# Editing a minibinder against an SCP2 sterol-binding domain-containing protein

The target is an SCP2 sterol-binding domain-containing protein from an Alphaproteobacteria bacterium.

Target sequence: MYSVGMSLEDLQQKIMTKLSLAPPLGAKIKFDCGEDGLILLDGTGPAPVFSTGAAAEAEADTTMHCTAETLRGIAAGTTDPTLAYMTGSLRIEGSLGYALKLAGILGD

Starting binder: HLSDEEIEEEMDEAFERYIEIVEAADPDDYDRLEREFYRAIIRIYRMLGGTDPEEIRRRARRQRRRLRRYIRRRRQ

The two are predicted to dock like this:
């Protein structure tokens, strides 16, 4: 038996839902998944906004480097972001504080 | 399959990464972070191939003492 992994739309919706239940993030966080692409989460406004493509190249307060699989696992609650950071599966440039704030919101 | 030396190298890197987390955190969270660290380190030793529960716990306790010393120094 198999199941399809979390789609990009499901990933964005999961993150949006969890952010809406928490105080505003107050920062822009970039997810750099290498060849899988670049996603910008703009959490500075009243609601989070995701961008891809050229729009995702804008400046961010924090960049999280990981595989798309790792990002999906973090958003789904199946990958512990602290463990991922400690093992090197997740690398963080810029503000570690904002990255940890996001990880706490996503990890329940 | 990692050697003991390679495992300890990975554990040293994991410790240094966790120190960065502690440095970014509110001191009110230090007790929680210490408990979470111990659980995380045990999981990492297992992921790296550790199979002897007593050896894993002994190594994890050593790393926890290392973290406690670091945190105590920051409070002073």
């Amino acid at each position: 038996m198999y199941s399809v992994g979390m789609s990009l739309e499901d990933l964005q919706q999961k993150i949006m839902t969890k952010l809406s239940l928490a105080p505003p993030l107050g920062a822009k966080i970039k997810f750099d998944c290498g060849e899988d692409g670049l996603i910008l989460l703009d959490g500075t406004g009243p609601a989070p906004v995701f961008s891809t493509g050229a729009a995702a190249e804008a400046e961010a307060d924090t960049t999280m480097h990981c595989t798309a699989e790792t990002l999906r696992g973090i958003a789904a609650g199946t990958t512990d972001p602290t463990l991922a950071y400690m093992t090197g599966s997740l690398r963080i440039e810029g503000s570690l504080g904002y990255a940890l704030k996001l990880a706490g919101i996503l990890g329940d | 399959h990692l050697s003991d030396e390679e495992i300890e190298e990975e554990m040293d890197e994991a410790f240094e990464r966790y120190i960065e987390i502690v440095e970014a955190a509110d001191p009110d969270d230090y007790d929680r972070l210490e408990r979470e660290f111990y659980r995380a380190i045990i999981r990492i030793y297992r992921m790296l191939g550790g199979t002897d529960p007593e050896e894993i716990r002994r190594r994890a306790r050593r790393q926890r003492r290392r973290l406690r010393r670091y945190i105590r120094r920051r409070r002073q």

Every structure and every verdict on binding here is computed, not measured.

## Round 1: Tyr18→Leu

Tyr18→Leu, in the binder's first helix, is inferior to the starting design by the score. Tyrosine rests against target Thr82 and Met86, while leucine reaches only Met86. Binder Phe37 gains Thr82, but it loses Met86, as do binder Ala40 and Ile41. The aromatic ring may therefore help organize the packing of both helices.

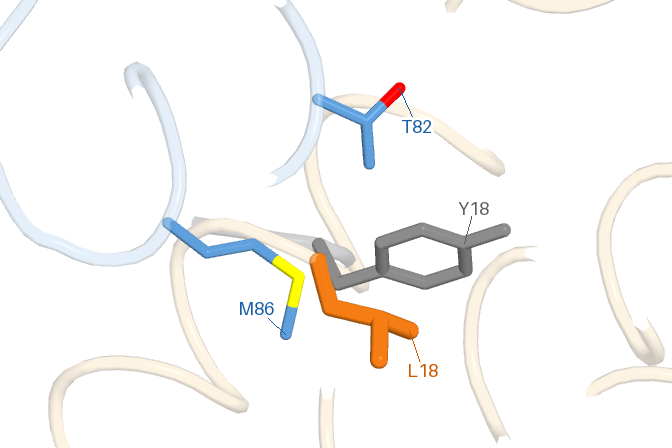
Tyr18→Leu, with the old side chain in gray, the new one in orange, and target Thr82 and Met86 in blue. In every panel, a dashed line is a polar contact in that particular model; the discussion ignores those that don't recur across predictions.

## Round 2: Glu20→Arg

With Glu20→Arg in the first helix, the design is far less likely to bind, by the model. Glutamate lies against target Tyr85 and hydrogen-bonds to it. Arginine cannot accept such a bond, which may matter here, but the variant has no reliable placement from which to judge. The starting design remains the current lead.

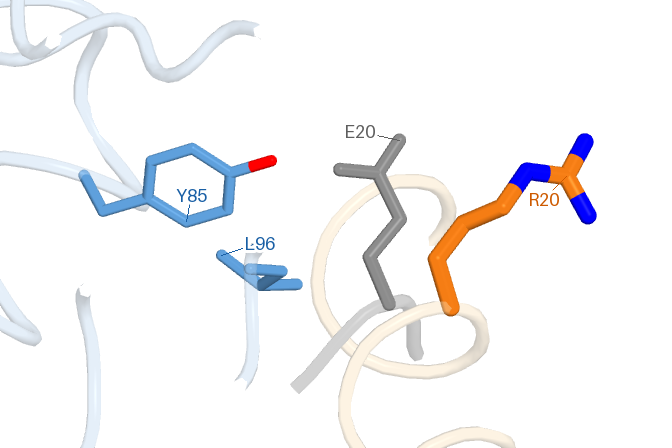
Glu20→Arg laid onto the earlier pose, near target Tyr85 and Leu96.

## Round 3: Ala40→Leu

Ala40→Leu, in the second helix, is superior by the score and gives a new current lead. Alanine touches only target Met86, whereas leucine also reaches Thr82 and Leu83. The larger nonpolar side chain probably fills spare room against this hydrophobic patch, outweighing a loosened contact between binder Ile41 and target Met86.

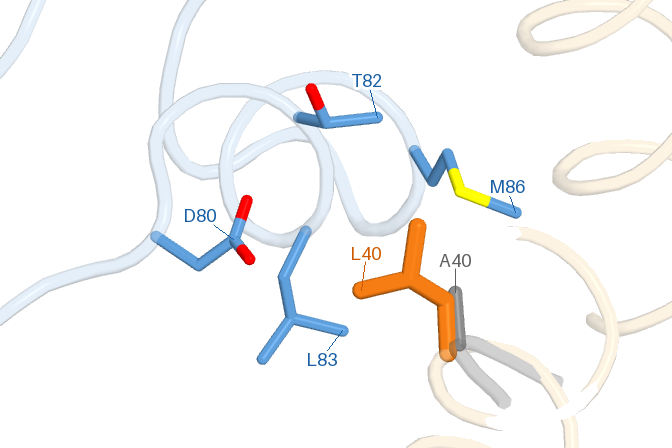
Ala40→Leu beside target Asp80, Thr82, Leu83 and Met86.

## Round 4: Tyr18→Leu

Tried with Leu40 in place, Tyr18→Leu again makes binding less likely, by the model. As before, position 18 loses target Thr82, and binder Phe37 comes away from target Met86. The same losses in two backgrounds suggest that tyrosine supports its neighbor as well as making its own contacts.

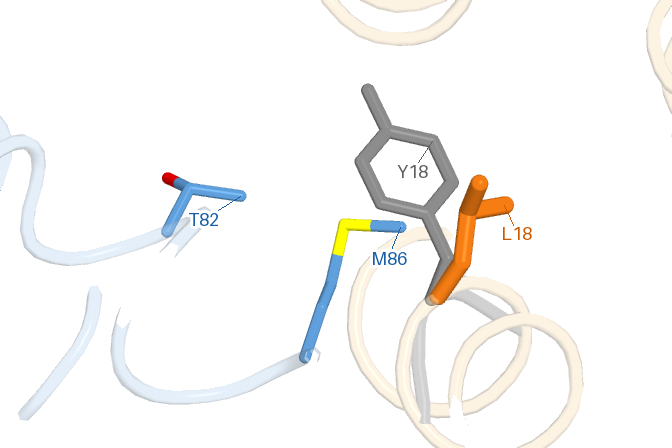
Tyr18→Leu next to target Thr82 and Met86.

## Round 5: Phe37→Ile, Leu40→Gly and Ile41→Gln

Together, Phe37→Ile, Leu40→Gly and Ile41→Gln are far inferior by the score. All three original residues face target Met86 from the second helix, though Ile41 only grazes it. The variant cannot be placed with confidence. Lost hydrophobic bulk and glycine's tendency to loosen helices are both plausible causes, but no single edit can be blamed.

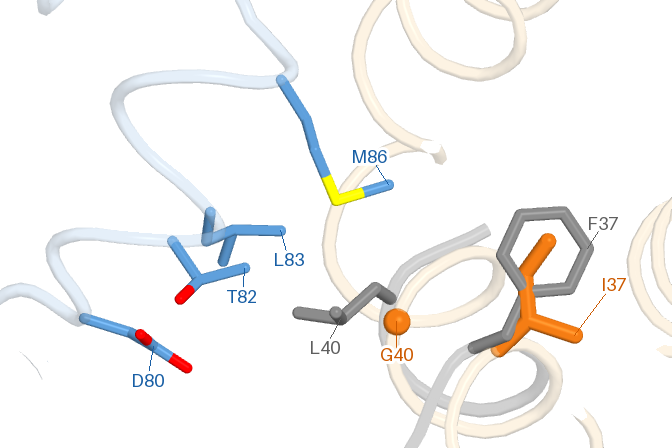
Leu40→Gly and Phe37→Ile with target Asp80, Thr82, Leu83 and Met86.

## Round 6: Ala14→Glu

By the model, Ala14→Glu leaves the design far less likely to bind. Alanine's methyl group projects from the first helix against target Met86, and with glutamate no dependable complex emerges. A longer, charged side chain is probably hard to accommodate beside that nonpolar residue.

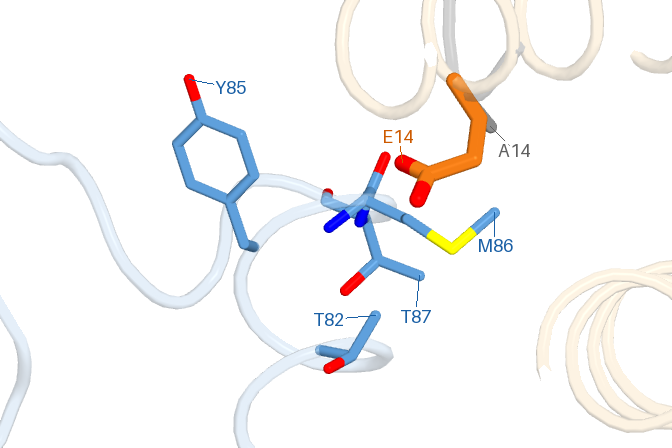
Ala14→Glu laid onto the earlier pose, near target Thr82, Tyr85, Met86 and Thr87.

## Round 7: Arg17→Asn, Ile19→Val and Glu20→Arg

The first-helix edits Arg17→Asn, Ile19→Val and Glu20→Arg come out about level by the score and are not kept. Arg17 lies along target Tyr85 and Met86 and hydrogen-bonds to the Tyr85 backbone. Asparagine gives up the Met86 packing but bonds to the backbone of both residues, while binder Ile41 regains Met86. Position 19 has no lasting target contact either way.

Arg20 lacks glutamate's hydrogen bond and only brushes target Tyr85 and Leu96. Since this edit is so costly alone, its effect appears to depend on its neighbors.

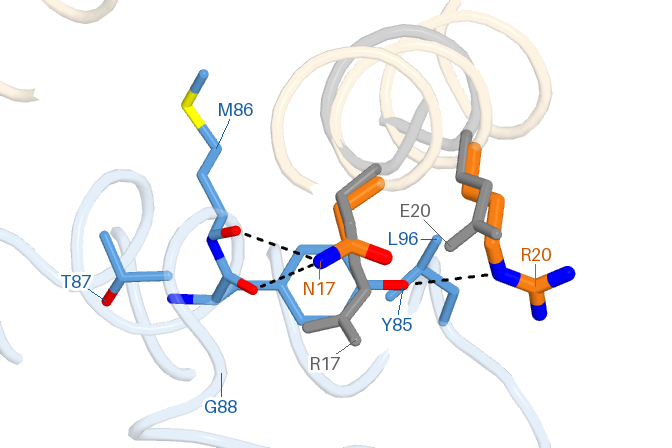
Arg17→Asn and Glu20→Arg with target Tyr85, Met86 and Leu96.

## Round 8: Ile21→Arg

Ile21→Arg is far inferior to the current lead by the score. From the first helix, isoleucine nestles against target Tyr85 and Leu100. The arginine variant's position is uncertain, but burying a charge between an aromatic ring and a leucine would be expected to carry a high cost.

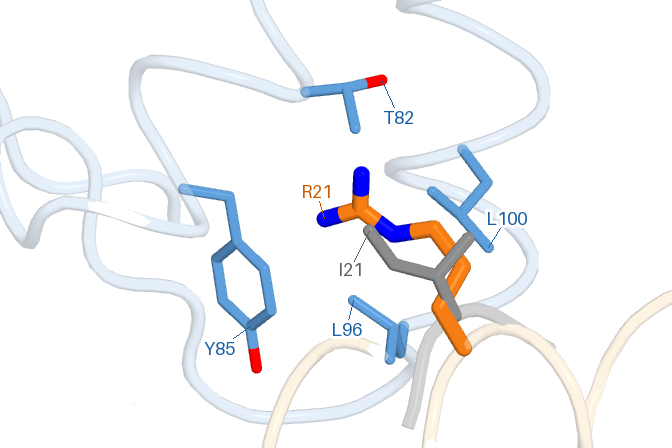
Ile21→Arg laid onto the earlier pose, near target Tyr85, Leu96 and Leu100.

## Round 9: Arg17→Ile, Ile21→Val and Leu40→Ala

Combining Arg17→Ile, Ile21→Val and Leu40→Ala makes binding far less likely, by the model, and yields no trustworthy arrangement. Isoleucine's side chain cannot bond to the backbone of target Tyr85, valine has less reach toward target Leu100, and alanine undoes the edit from round 3. Any of these could contribute.

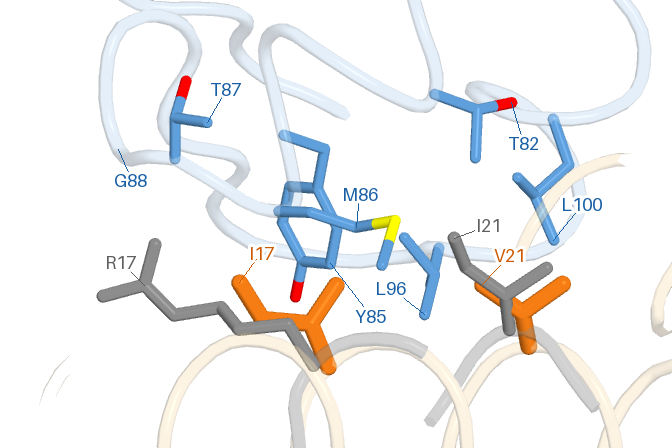
Arg17→Ile and Ile21→Val laid onto the earlier pose, near target Tyr85, Met86 and Leu100.

## Round 10: Ala14→Leu

By the score, Ala14→Leu is far inferior. Alanine fits against target Met86, but the leucine variant finds no convincing fit. Because leucine is uncharged and fares much as glutamate does, crowding is a likelier common cause than charge.

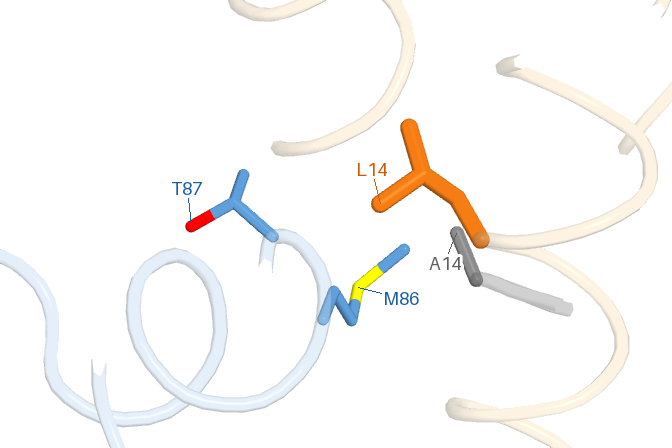
Ala14→Leu beside target Met86 and Thr87.

## Round 11: Arg17→Leu, Glu20→Ala and Met47→Leu

A design with Arg17→Leu, Glu20→Ala and Met47→Leu is far less likely to bind, by the model. The first two edits remove side chains that hydrogen-bond to target Tyr85, and the third reshapes a second-helix contact with target Leu83. The polar losses may be responsible, though the new contacts cannot be reliably predicted.

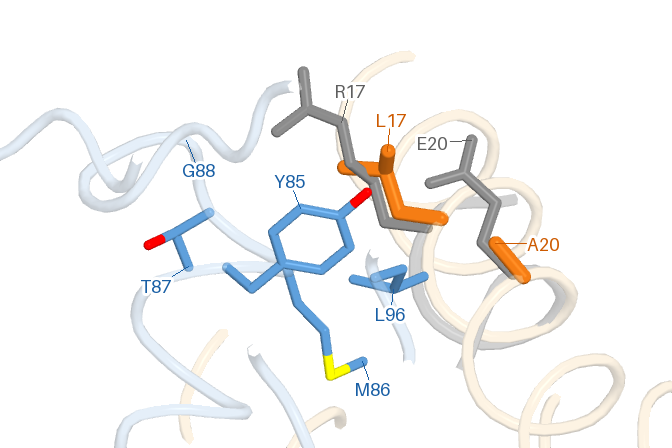
Arg17→Leu and Glu20→Ala laid onto the earlier pose, near target Tyr85, Met86 and Leu96.

## Round 12: Arg17→Ile

On its own, Arg17→Ile proves far inferior by the score. Arginine offers both packing against target Tyr85 and Met86 and a bond to the target backbone, while isoleucine leaves the binding geometry unresolved. Alongside the tolerated asparagine of round 7, this suggests that hydrogen bonding matters more here than hydrophobic bulk.

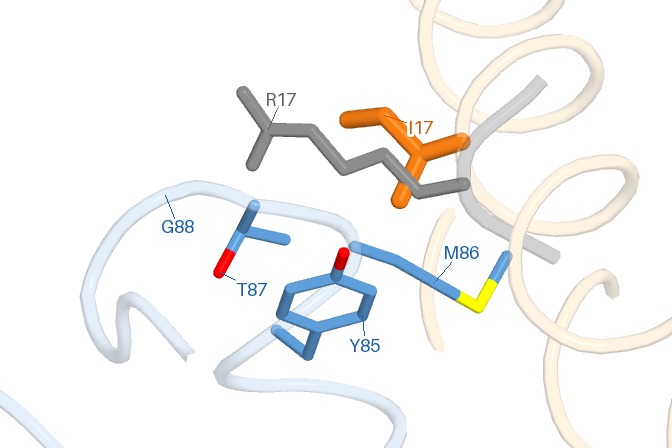
Arg17→Ile with target Tyr85, Met86, Thr87 and Gly88.

## Round 13: Ala14→Val, Arg17→Lys and Met47→Asp

After Ala14→Val, Arg17→Lys and Met47→Asp, binding is far less likely, by the model. Valine still meets target Met86. Lysine keeps arginine's charge and its packing on target Tyr85 and Met86, but lacks the backbone bond. Aspartate scarcely reaches target Leu83, where methionine supplies a nonpolar partner. Crowding, the missing bond and the misplaced charge are all candidate causes.

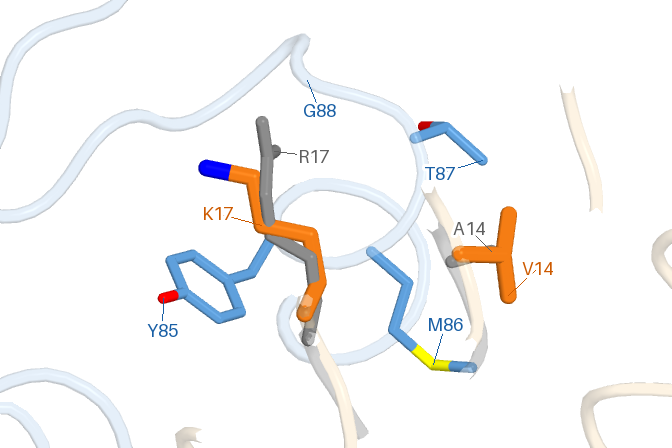
Arg17→Lys and Ala14→Val near target Tyr85, Met86 and Thr87.

## Round 14: Ala14→Tyr, Glu20→Val and Ile44→Leu

The combination of Ala14→Tyr, Glu20→Val and Ile44→Leu is inferior by the score. Tyrosine keeps target Met86 and adds Thr87, while Leu44, in the second helix, keeps target Leu83 and Met86 but loses Thr87. Valine forfeits the hydrogen bond to target Tyr85. A new salt bridge from binder Arg39 to target Asp80 apparently does not compensate. The setback is milder than with Leu14, so size alone cannot explain position 14.

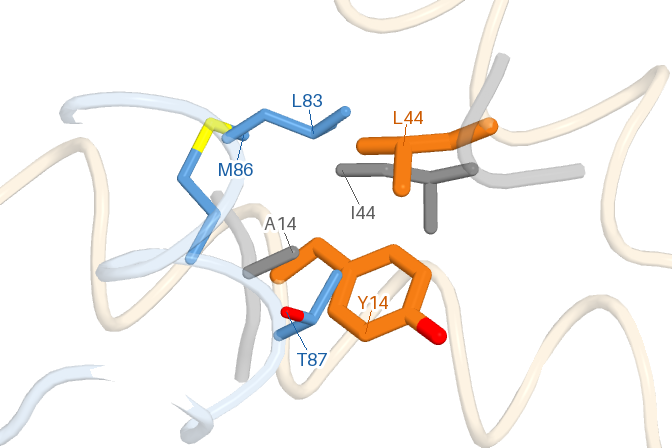
Ile44→Leu and Ala14→Tyr beside target Leu83, Met86 and Thr87.

## Round 15: Ala25→Ser, Ile41→Leu and Gly50→Val

With Ala25→Ser, Ile41→Leu and Gly50→Val, the design is more likely to bind, by the model, and all three edits enter the current lead. Ser25, in a loop, gains a glancing contact with target Leu100, and position 41 loses its faint one with target Met86. Loop position 50 has no consistent target contact before or after. These small shifts do not explain the gain.

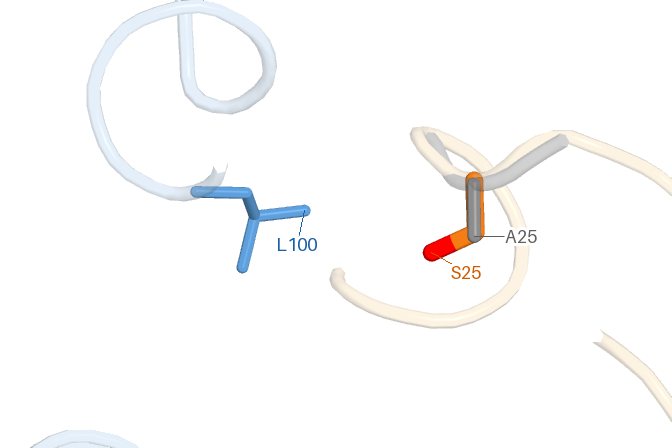
Ala25→Ser near target Leu100.

## Round 16: Glu10→Arg, Arg43→Gln and Ile44→Met

Glu10→Arg, Arg43→Gln and Ile44→Met leave the design essentially unchanged by the score, so the current lead stands. Position 10, in the first helix, stays out of steady contact. Arg43, in the second, only skims target Asp80 and Leu83 at this stage, and glutamine settles against Leu83. Met44 covers target Leu83, Met86 and Thr87 just as isoleucine does, which may explain the tolerance.

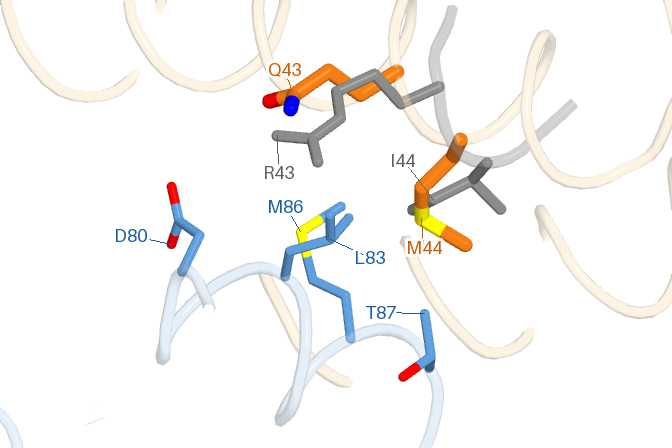
Ile44→Met and Arg43→Gln with target Asp80, Leu83, Met86 and Thr87.

## Round 17: Glu10→Arg, Glu20→Arg and Ala24→Ile

The design carrying Glu10→Arg, Glu20→Arg and Ala24→Ile is superior by the score and becomes the current lead. At the end of the first helix, Ala24 touches only target Leu96, whereas isoleucine spans Leu96 and Leu100. Arg10 makes no stable target contact, and Arg20 trades the bond to target Tyr85 for slight contact with Tyr85 and Leu96. Wider hydrophobic coverage is a plausible source of the gain, but Ile24 is never tested alone.

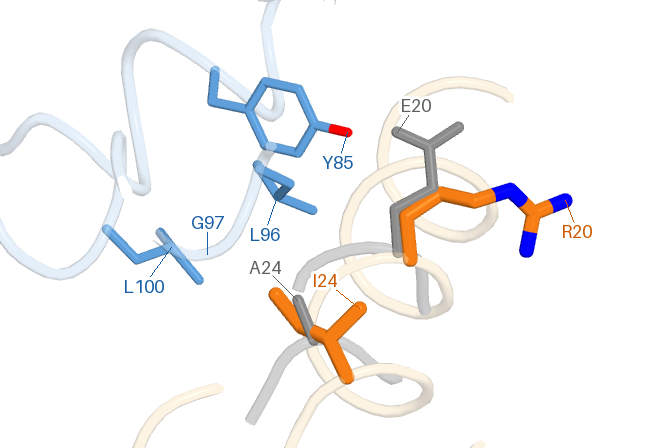
Ala24→Ile and Glu20→Arg beside target Tyr85, Leu96, Gly97 and Leu100.

## The final design

The best design overall comes from round 17 and is far superior to the start by the score. It carries Glu10→Arg, Glu20→Arg, Ala24→Ile, Ala25→Ser, Ala40→Leu, Ile41→Leu and Gly50→Val, and its interface is predicted with confidence.

Final binder: HLSDEEIEERMDEAFERYIRIVEISDPDDYDRLEREFYRLLIRIYRMLGVTDPEEIRRRARRQRRRLRRYIRRRRQ

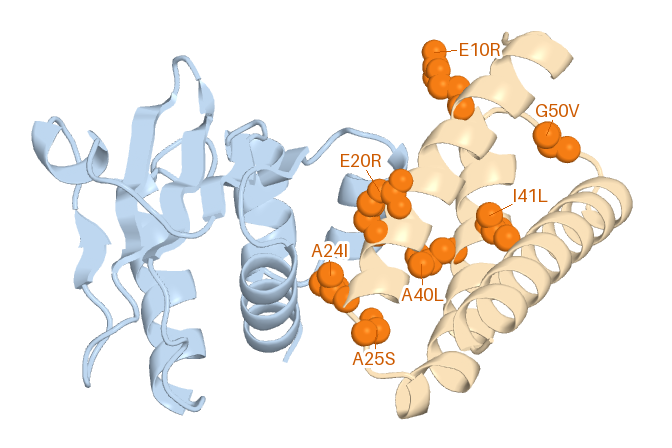
The whole final complex, with the target in pale blue, the binder in pale orange, and side chains that differ from the start as orange spheres.

## What this target wants from a binder

The predictions favor close, largely nonpolar packing around target Met86, supplied by binder Ala14, Tyr18, Phe37, Leu40 and Ile44. Alanine fares best at position 14, tyrosine beats leucine at 18, and leucine beats alanine at 40, where it also reaches target Thr82 and Leu83. Methionine appears acceptable at 44. Binder Met47 adds cover for target Leu83, while Ile21 and Ile24 extend the hydrophobic surface over target Tyr85, Leu96 and Leu100.

Among polar contacts, the predictions favor a side chain at position 17 that bonds to the target backbone at Tyr85 or Met86, as arginine and asparagine do. Binder Arg43 pairs with target Asp80 in the final design, though glutamine is tolerated in one combination. The Glu20 hydrogen bond is dispensable only in some backgrounds.

The predictions disfavor enlarging Ala14, placing a purely hydrophobic residue at 17, putting arginine at 21, and stripping nonpolar bulk from the face of the second helix that meets target Leu83 and Met86.